# Nanobody design against an archaeal type II toxin-antitoxin RelE/ParE family toxin

Target: MTYDLYETDKAEKSRKRLEKGGTHIKKSIRKAYEKLSQNPEFGTTFLEGTLRGKRRLKFMGNRLRITFAICEQCRSLGHKELNNCHDCERIPNKAIKIFDVFFRGRGY

Starting nanobody (both chains are numbered sequentially): EVQLVESGGGLVQTGDSLRLSCAASGSTVGTNPMAWFRQAPGKQRELVARVTKDGSTEYADFAKVRFTISRDTAKQTVYLQMSSLRPEDTAVYYCAVREWVLAYWGQGTQVTVSS

Predicted structure:
Amino acid sequence: MTYDLYETDKAEKSRKRLEKGGTHIKKSIRKAYEKLSQNPEFGTTFLEGTLRGKRRLKFMGNRLRITFAICEQCRSLGHKELNNCHDCERIPNKAIKIFDVFFRGRGY
Amino acid sequence: EVQLVESGGGLVQTGDSLRLSCAASGSTVGTNPMAWFRQAPGKQRELVARVTKDGSTEYADFAKVRFTISRDTAKQTVYLQMSSLRPEDTAVYYCAVREWVLAYWGQGTQVTVSS
Repeated sequence: MTYDLYETDKAEKSRKRLEKGGTHIKKSIRKAYEKLSQNPEFGTTFLEGTLRGKRRLKFMGNRLRITFAICEQCRSLGHKELNNCHDCERIPNKAIKIFDVFFRGRGY
Repeated sequence: EVQLVESGGGLVQTGDSLRLSCAASGSTVGTNPMAWFRQAPGKQRELVARVTKDGSTEYADFAKVRFTISRDTAKQTVYLQMSSLRPEDTAVYYCAVREWVLAYWGQGTQVTVSS
């Protein structure tokens, strides 16, 4: 019942930079990643406009955001062209693509 | 951070042997579960063989007799020795590792077995 997470290069860099901000931030991101691995739909919403095709999780008191896609839904909803992952064919349906991790007001 | 580079694929004939290698760089590849998967055109990706953290191995039924997975932890490399190759083994072979909830795949190496 768990999803494996696949980060873009941008998401990996962003996560590592944020984690340098302290143990509290690192633990919060870790908890958010585990939450997405276990239950990516609950408490998340689809985005609109230029981010159409992506979902968002807000965490750490609404200060932090993750943008991501559930790969099976991305494919079935026709969002593949919007997200344009170069490695899509190698990623299984039971997977999450993480596009970015960021503070409110920075990553959109 | 974690990078996987597969090698050893190519065009071979029925009955040939081939050894695939997957060199990993990054953190704890020697202790993480690693696996080989394959995907033939028009088919779903399927497990070929897996080596767990404790060194135990698992094989798909089609691979149990003909294929051997091994790991060289000093070189951060996992191997797939394939023997008695058949046309139905034609596929792109992928190496994979899981670190925590994050998963990594290589770009794959093509194995083509002609009759």

All structures and binding changes here are computed predictions, not measurements.

## CDR3 and the target strand from D4 to E7

The V101E+A103D variant of the binder is predicted to lose much of its affinity. In the starting design, both CDR3 residues form backbone hydrogen bonds with target L5, with V101 resting against target Y33 and S37, and A103 against target D4 and Y6. The variant has no reliable pose, perhaps because two new carboxylates suit this acidic strand poorly.

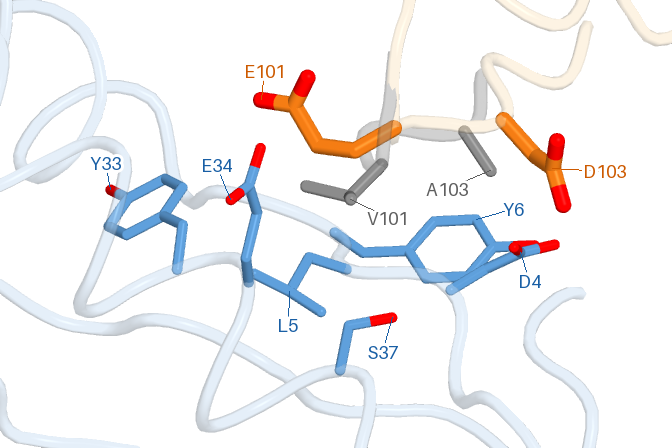
V101E+A103D near target D4, L5, Y6 and Y33, with old side chains gray, new ones orange and target residues blue. The close-ups each come from a single predicted structure, whose polar contacts are dashed; the text follows the consensus of the predictions, so the two can differ.

For L102Y+A103H, the predicted outcome is a gain of affinity. Y102 keeps the leucine's packing on target E7 and Y33 but leaves target L5. H103 gives up the alanine's contacts with target L5 and Y6 and hydrogen bonds to target D4, a natural partner for histidine. The framework shifts too: binder F37, Q44 and R45 gain contacts with target P92, R75 and E89, while binder Y94 and G106 release target R90. Both mutations carry forward.

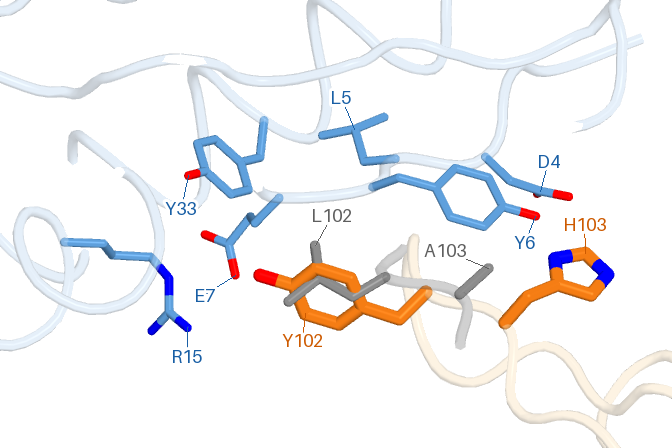
L102Y+A103H near target D4, L5, E7 and Y33.

## Positions 50 and 98 and their CDR3 neighbors

With R50Y+R98F, modelled binding is much worse than in the best design so far. Binder R50, in CDR2, only grazes target D4, but CDR3's R98 forms a salt bridge with it and hydrogen bonds to target T2, S37 and the Y3 backbone. Phenylalanine can supply none of these bonds, and no dependable pose emerges.

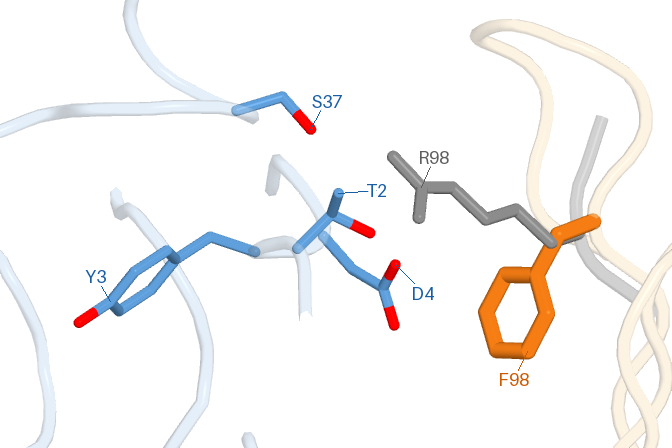
R98F near target T2, Y3, D4 and S37.

The R98P+H103R variant's predicted affinity falls sharply, leaving its placement uncertain. Both original side chains bond to target D4. An arginine at 103 evidently does not make up for losing them, and proline may also distort the loop.

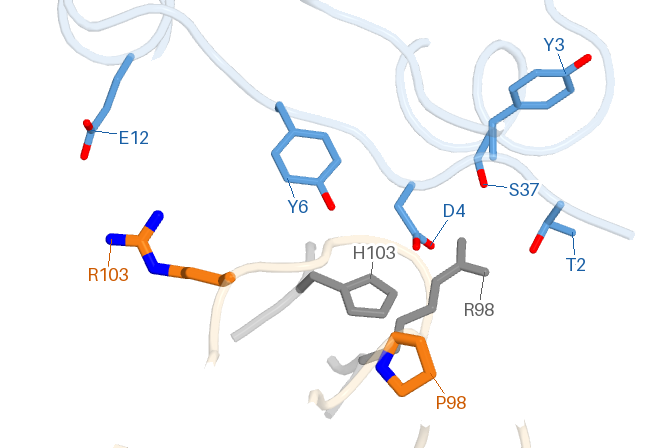
R98P+H103R near target T2, Y3, D4 and Y6.

V101I+H103D is probably a far worse binder, with no trustworthy pose. Isoleucine adds bulk where V101 lies against target L5, and aspartate replaces histidine's hydrogen bond to target D4 with a like charge. Repulsion is plausible, though either mutation could be responsible.

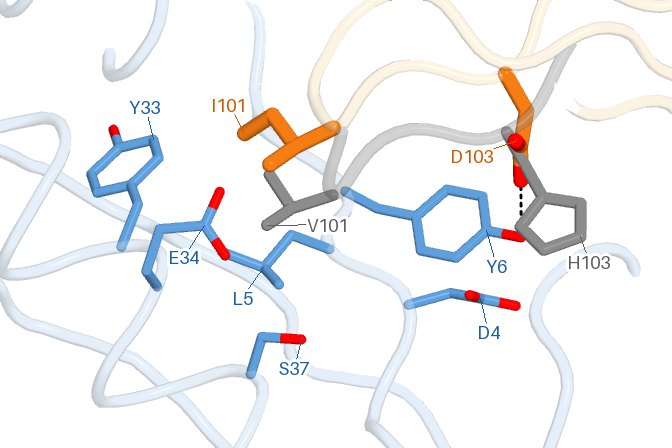
V101I+H103D near target D4, L5, Y6 and Y33.

R50N+R98K is predicted to be unfavorable. N50 has no persistent target contact. K98 retains the salt bridge to target D4 but loses the hydrogen bonds to target T2, Y3 and S37, suggesting that lysine reproduces arginine's charge without its breadth of bonding.

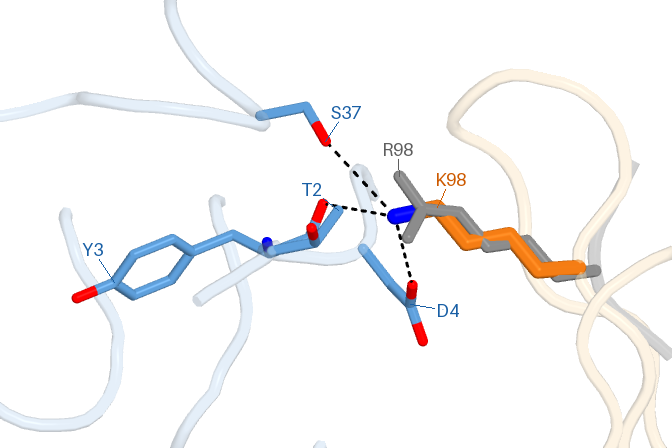
R98K near target T2, Y3, D4 and S37.

The R98G+W100Y variant suffers a large predicted loss of affinity and cannot be placed reliably. Glycine removes the side chain that pairs with target D4. Binder W100 lies against R30, Y33 and E34 on a target helix and hydrogen bonds to that E34; a smaller ring may cover this surface less well.

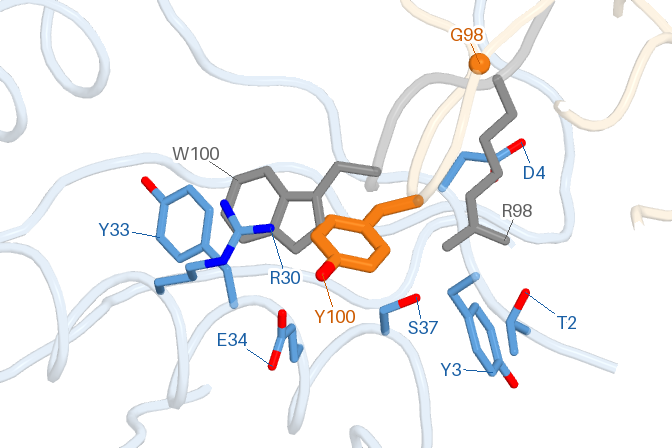
R98G+W100Y near target D4, R30, Y33 and E34.

For T52V+R98Y, the prediction is a gain of affinity. Binder position 52, in CDR2, has no lasting contact before or after, and Y98 gives up all of the arginine's bonds. CDR3 instead settles differently: W100 trades target E34 for R15, V101 loses its backbone bond to target L5 but packs against target E7, and Y102 hydrogen bonds to target E12. Binder R50 now forms a salt bridge with target D4. The benefit may come from this rearrangement, and the pair becomes part of the best design so far.

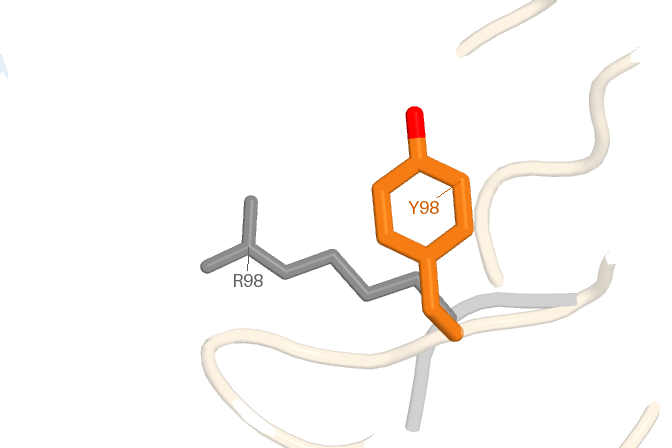
R98Y, with no target residue near enough to be drawn.

## Position 50 and the CDR3 residues from 101 to 103

With R50P+Y102V, modelled binding worsens greatly and no convincing pose remains. Proline cannot replace the salt bridge from R50 to target D4, and valine lacks the reach and hydroxyl of Y102, which now hydrogen bonds to helical target residues E12 and R15.

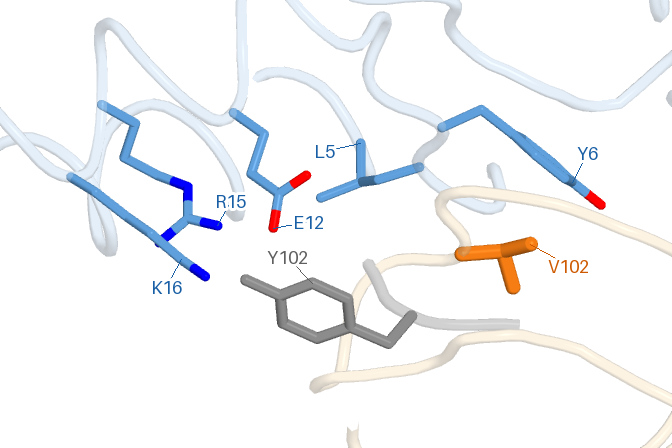
Y102V near target E12, R15 and K16.

The R50H+H103K variant's predicted affinity decreases steeply, and its pose is unresolved. A shorter, mostly neutral histidine is probably a poor partner for target D4. Binder H103 now packs against target Y6 and hydrogen bonds to the target L5 backbone, a fit that flexible lysine may not reproduce.

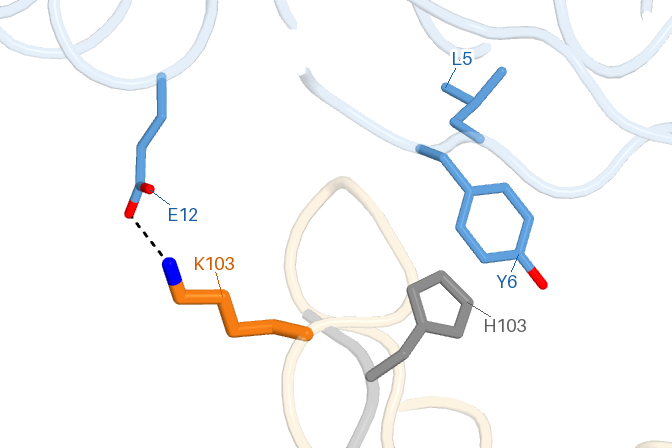
H103K near target L5, Y6 and E12.

R50T+V101S is likely a much poorer binder, again without a reliable pose. Threonine removes a charge partner for target D4, while serine offers little nonpolar surface where V101 nestles among target L5, E7 and Y33.

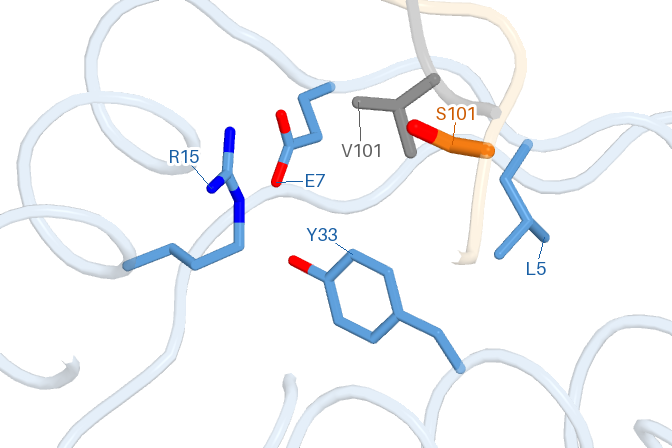
V101S near target L5, E7 and Y33.

R50D+V101I is predicted to be strongly unfavorable, with no settled pose. Aspartate reverses the charge facing target D4. Isoleucine preserves the hydrophobic character of V101, but both variants containing it also put an acid in place of a target D4 partner, so its own effect is unknown.

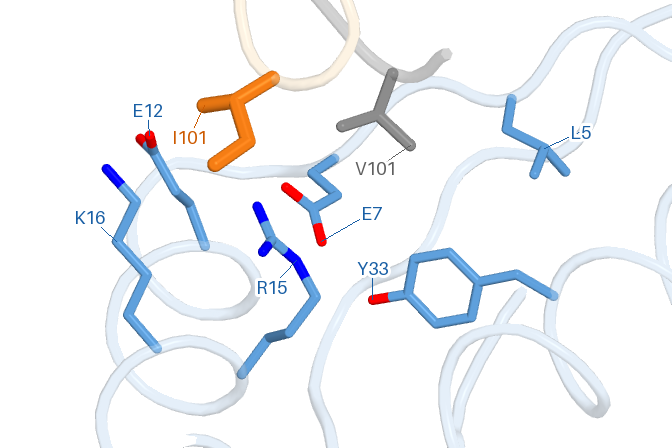
V101I near target L5, E7, R15 and Y33.

The R50N+V101A variant is expected to lose a great deal of affinity, and its placement is unreliable. Asparagine cannot form the salt bridge to target D4, and alanine probably leaves a gap against target L5 and Y33.

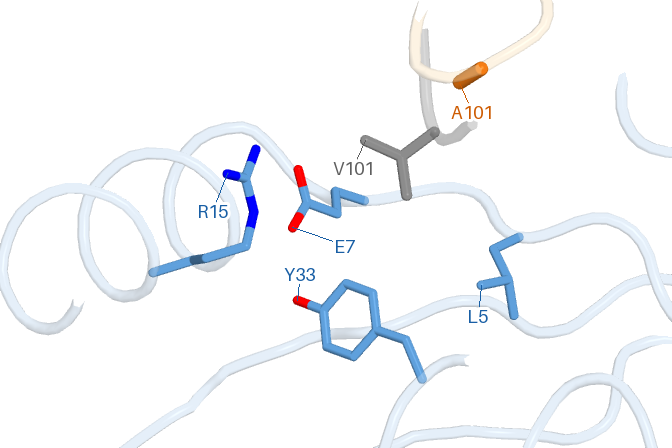
V101A near target L5, E7 and Y33.

For R50G+Y102S, the predicted outcome is a large loss of affinity, with no credible pose. Glycine offers target D4 no side chain. Serine keeps a hydroxyl, but likely holds it too near the backbone to reach target E12 and R15.

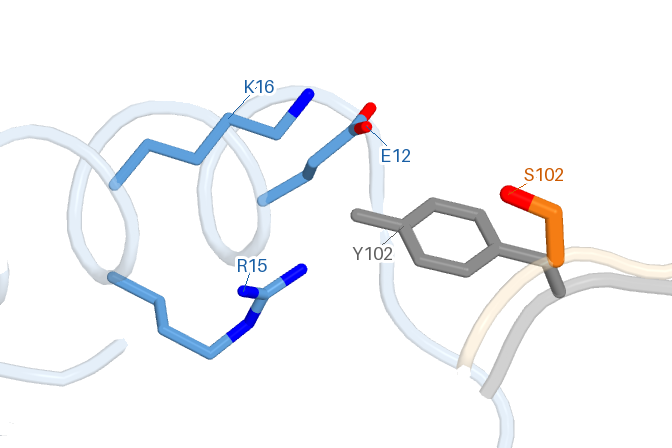
Y102S near target E12, R15 and K16.

With R50K+V101D, modelled binding is far worse and the pose indeterminate. Lysine preserves the positive charge near target D4, so suspicion falls on aspartate, which replaces valine's packing with a negative charge beside target E7. Lysine's shorter reach could also contribute.

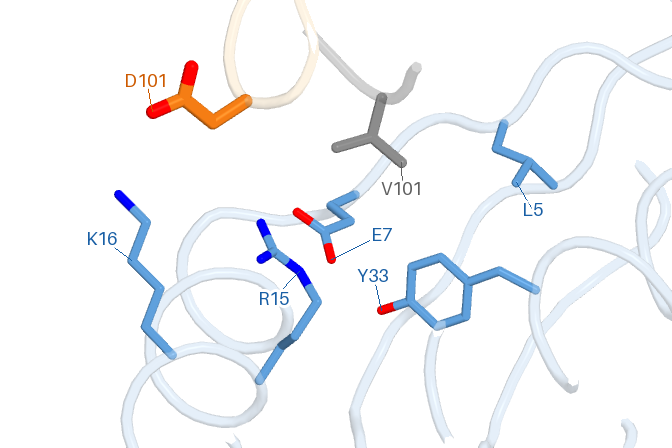
V101D near target L5, E7 and Y33.

The R50I+Y102R variant's computed affinity drops heavily, and it finds no dependable pose. Isoleucine forfeits the salt bridge to target D4. Arginine could in principle pair with target E12, but it removes the tyrosine ring and brings positive charge near target R15 and K16.

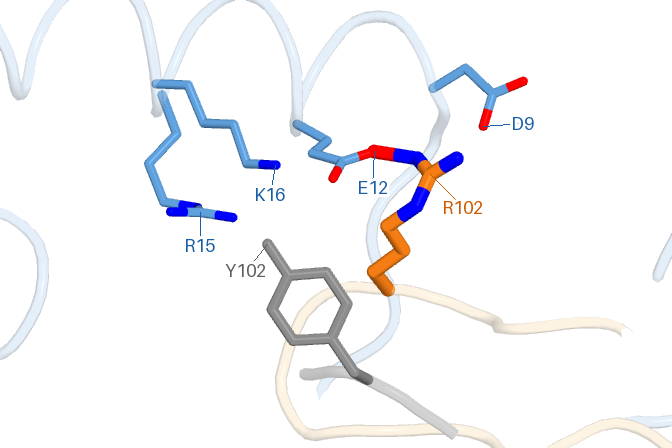
Y102R near target E12, R15 and K16.

## CDR1 and the positions around target D4

P33D+Y98R is probably a better binder than the best design so far. Restoring R98 turns a position without steady contact into a second salt bridge to target D4, alongside binder R50. That is a plausible source of the gain, though the accompanying mutation prevents firm credit. Binder position 33, in CDR1, has no persistent target contact as proline or aspartate. Both mutations are kept.

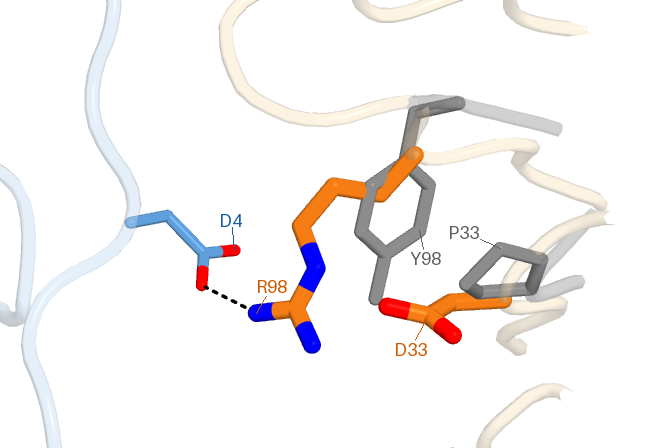
P33D+Y98R near target D4.

R50G+R98I is predicted to be highly unfavorable, with no reliable pose. It removes both salt bridges to target D4, presumably leaving that carboxylate without a counter-charge.

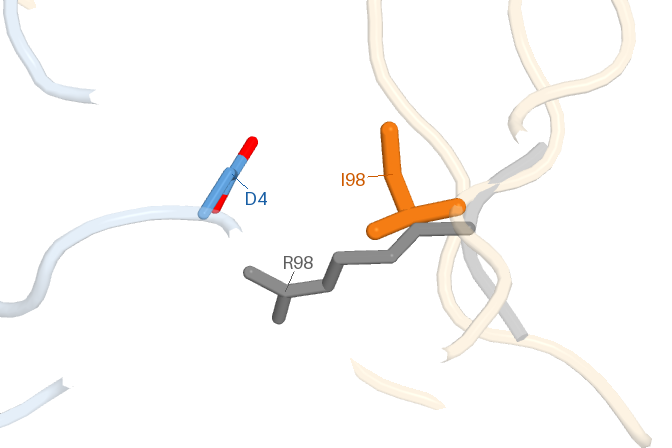
R98I near target D4.

## The complex as a whole

The best design overall carries P33D+T52V+L102Y+A103H, with R98 back in place. It is predicted to bind far better than the starting nanobody, and its interface is modelled with confidence.

Final sequence: EVQLVESGGGLVQTGDSLRLSCAASGSTVGTNDMAWFRQAPGKQRELVARVVKDGSTEYADFAKVRFTISRDTAKQTVYLQMSSLRPEDTAVYYCAVREWVYHYWGQGTQVTVSS

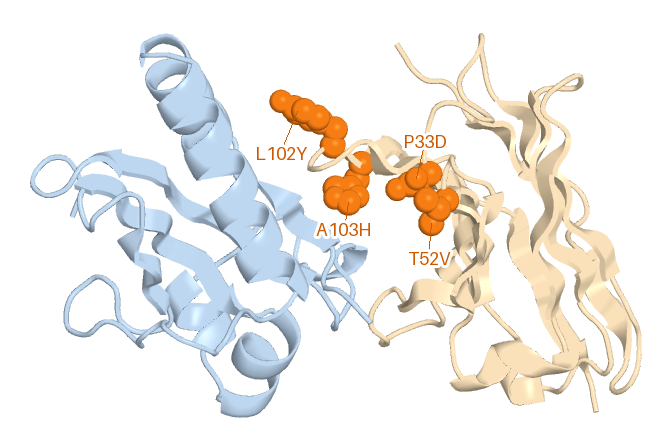
The whole final complex, with the target pale blue, the binder pale orange and side chains that differ from the start as orange spheres.

## What the target wants from a binder

The predictions favor arginines at binder positions 50 and 98, both paired with target D4. Every variant that replaces R50 fares worse, although each also carries a CDR3 mutation. Position 98 has some latitude, since tyrosine appears in an improved design in which R50 takes over the salt bridge.

In CDR3, the favored side chains are tryptophan at 100 against target R15, R30 and Y33; valine at 101 against target L5, E7 and Y33; tyrosine at 102 bonding to target E12 and R15; and histidine at 103 against target D4, Y6 and the L5 backbone. Framework residues F37, Q39, Q44 and R45 form a second patch on target R75, C88, E89, R90 and P92, which no mutation probes directly. Contacts do not explain any contribution from binder D33 or V52.

The predictions argue against acids at binder positions 50, 101 and 103, smaller side chains at 100 through 102, and lysine or arginine in place of the rings at 102 and 103. Because every variant changes two residues, these preferences are inferences from pairs.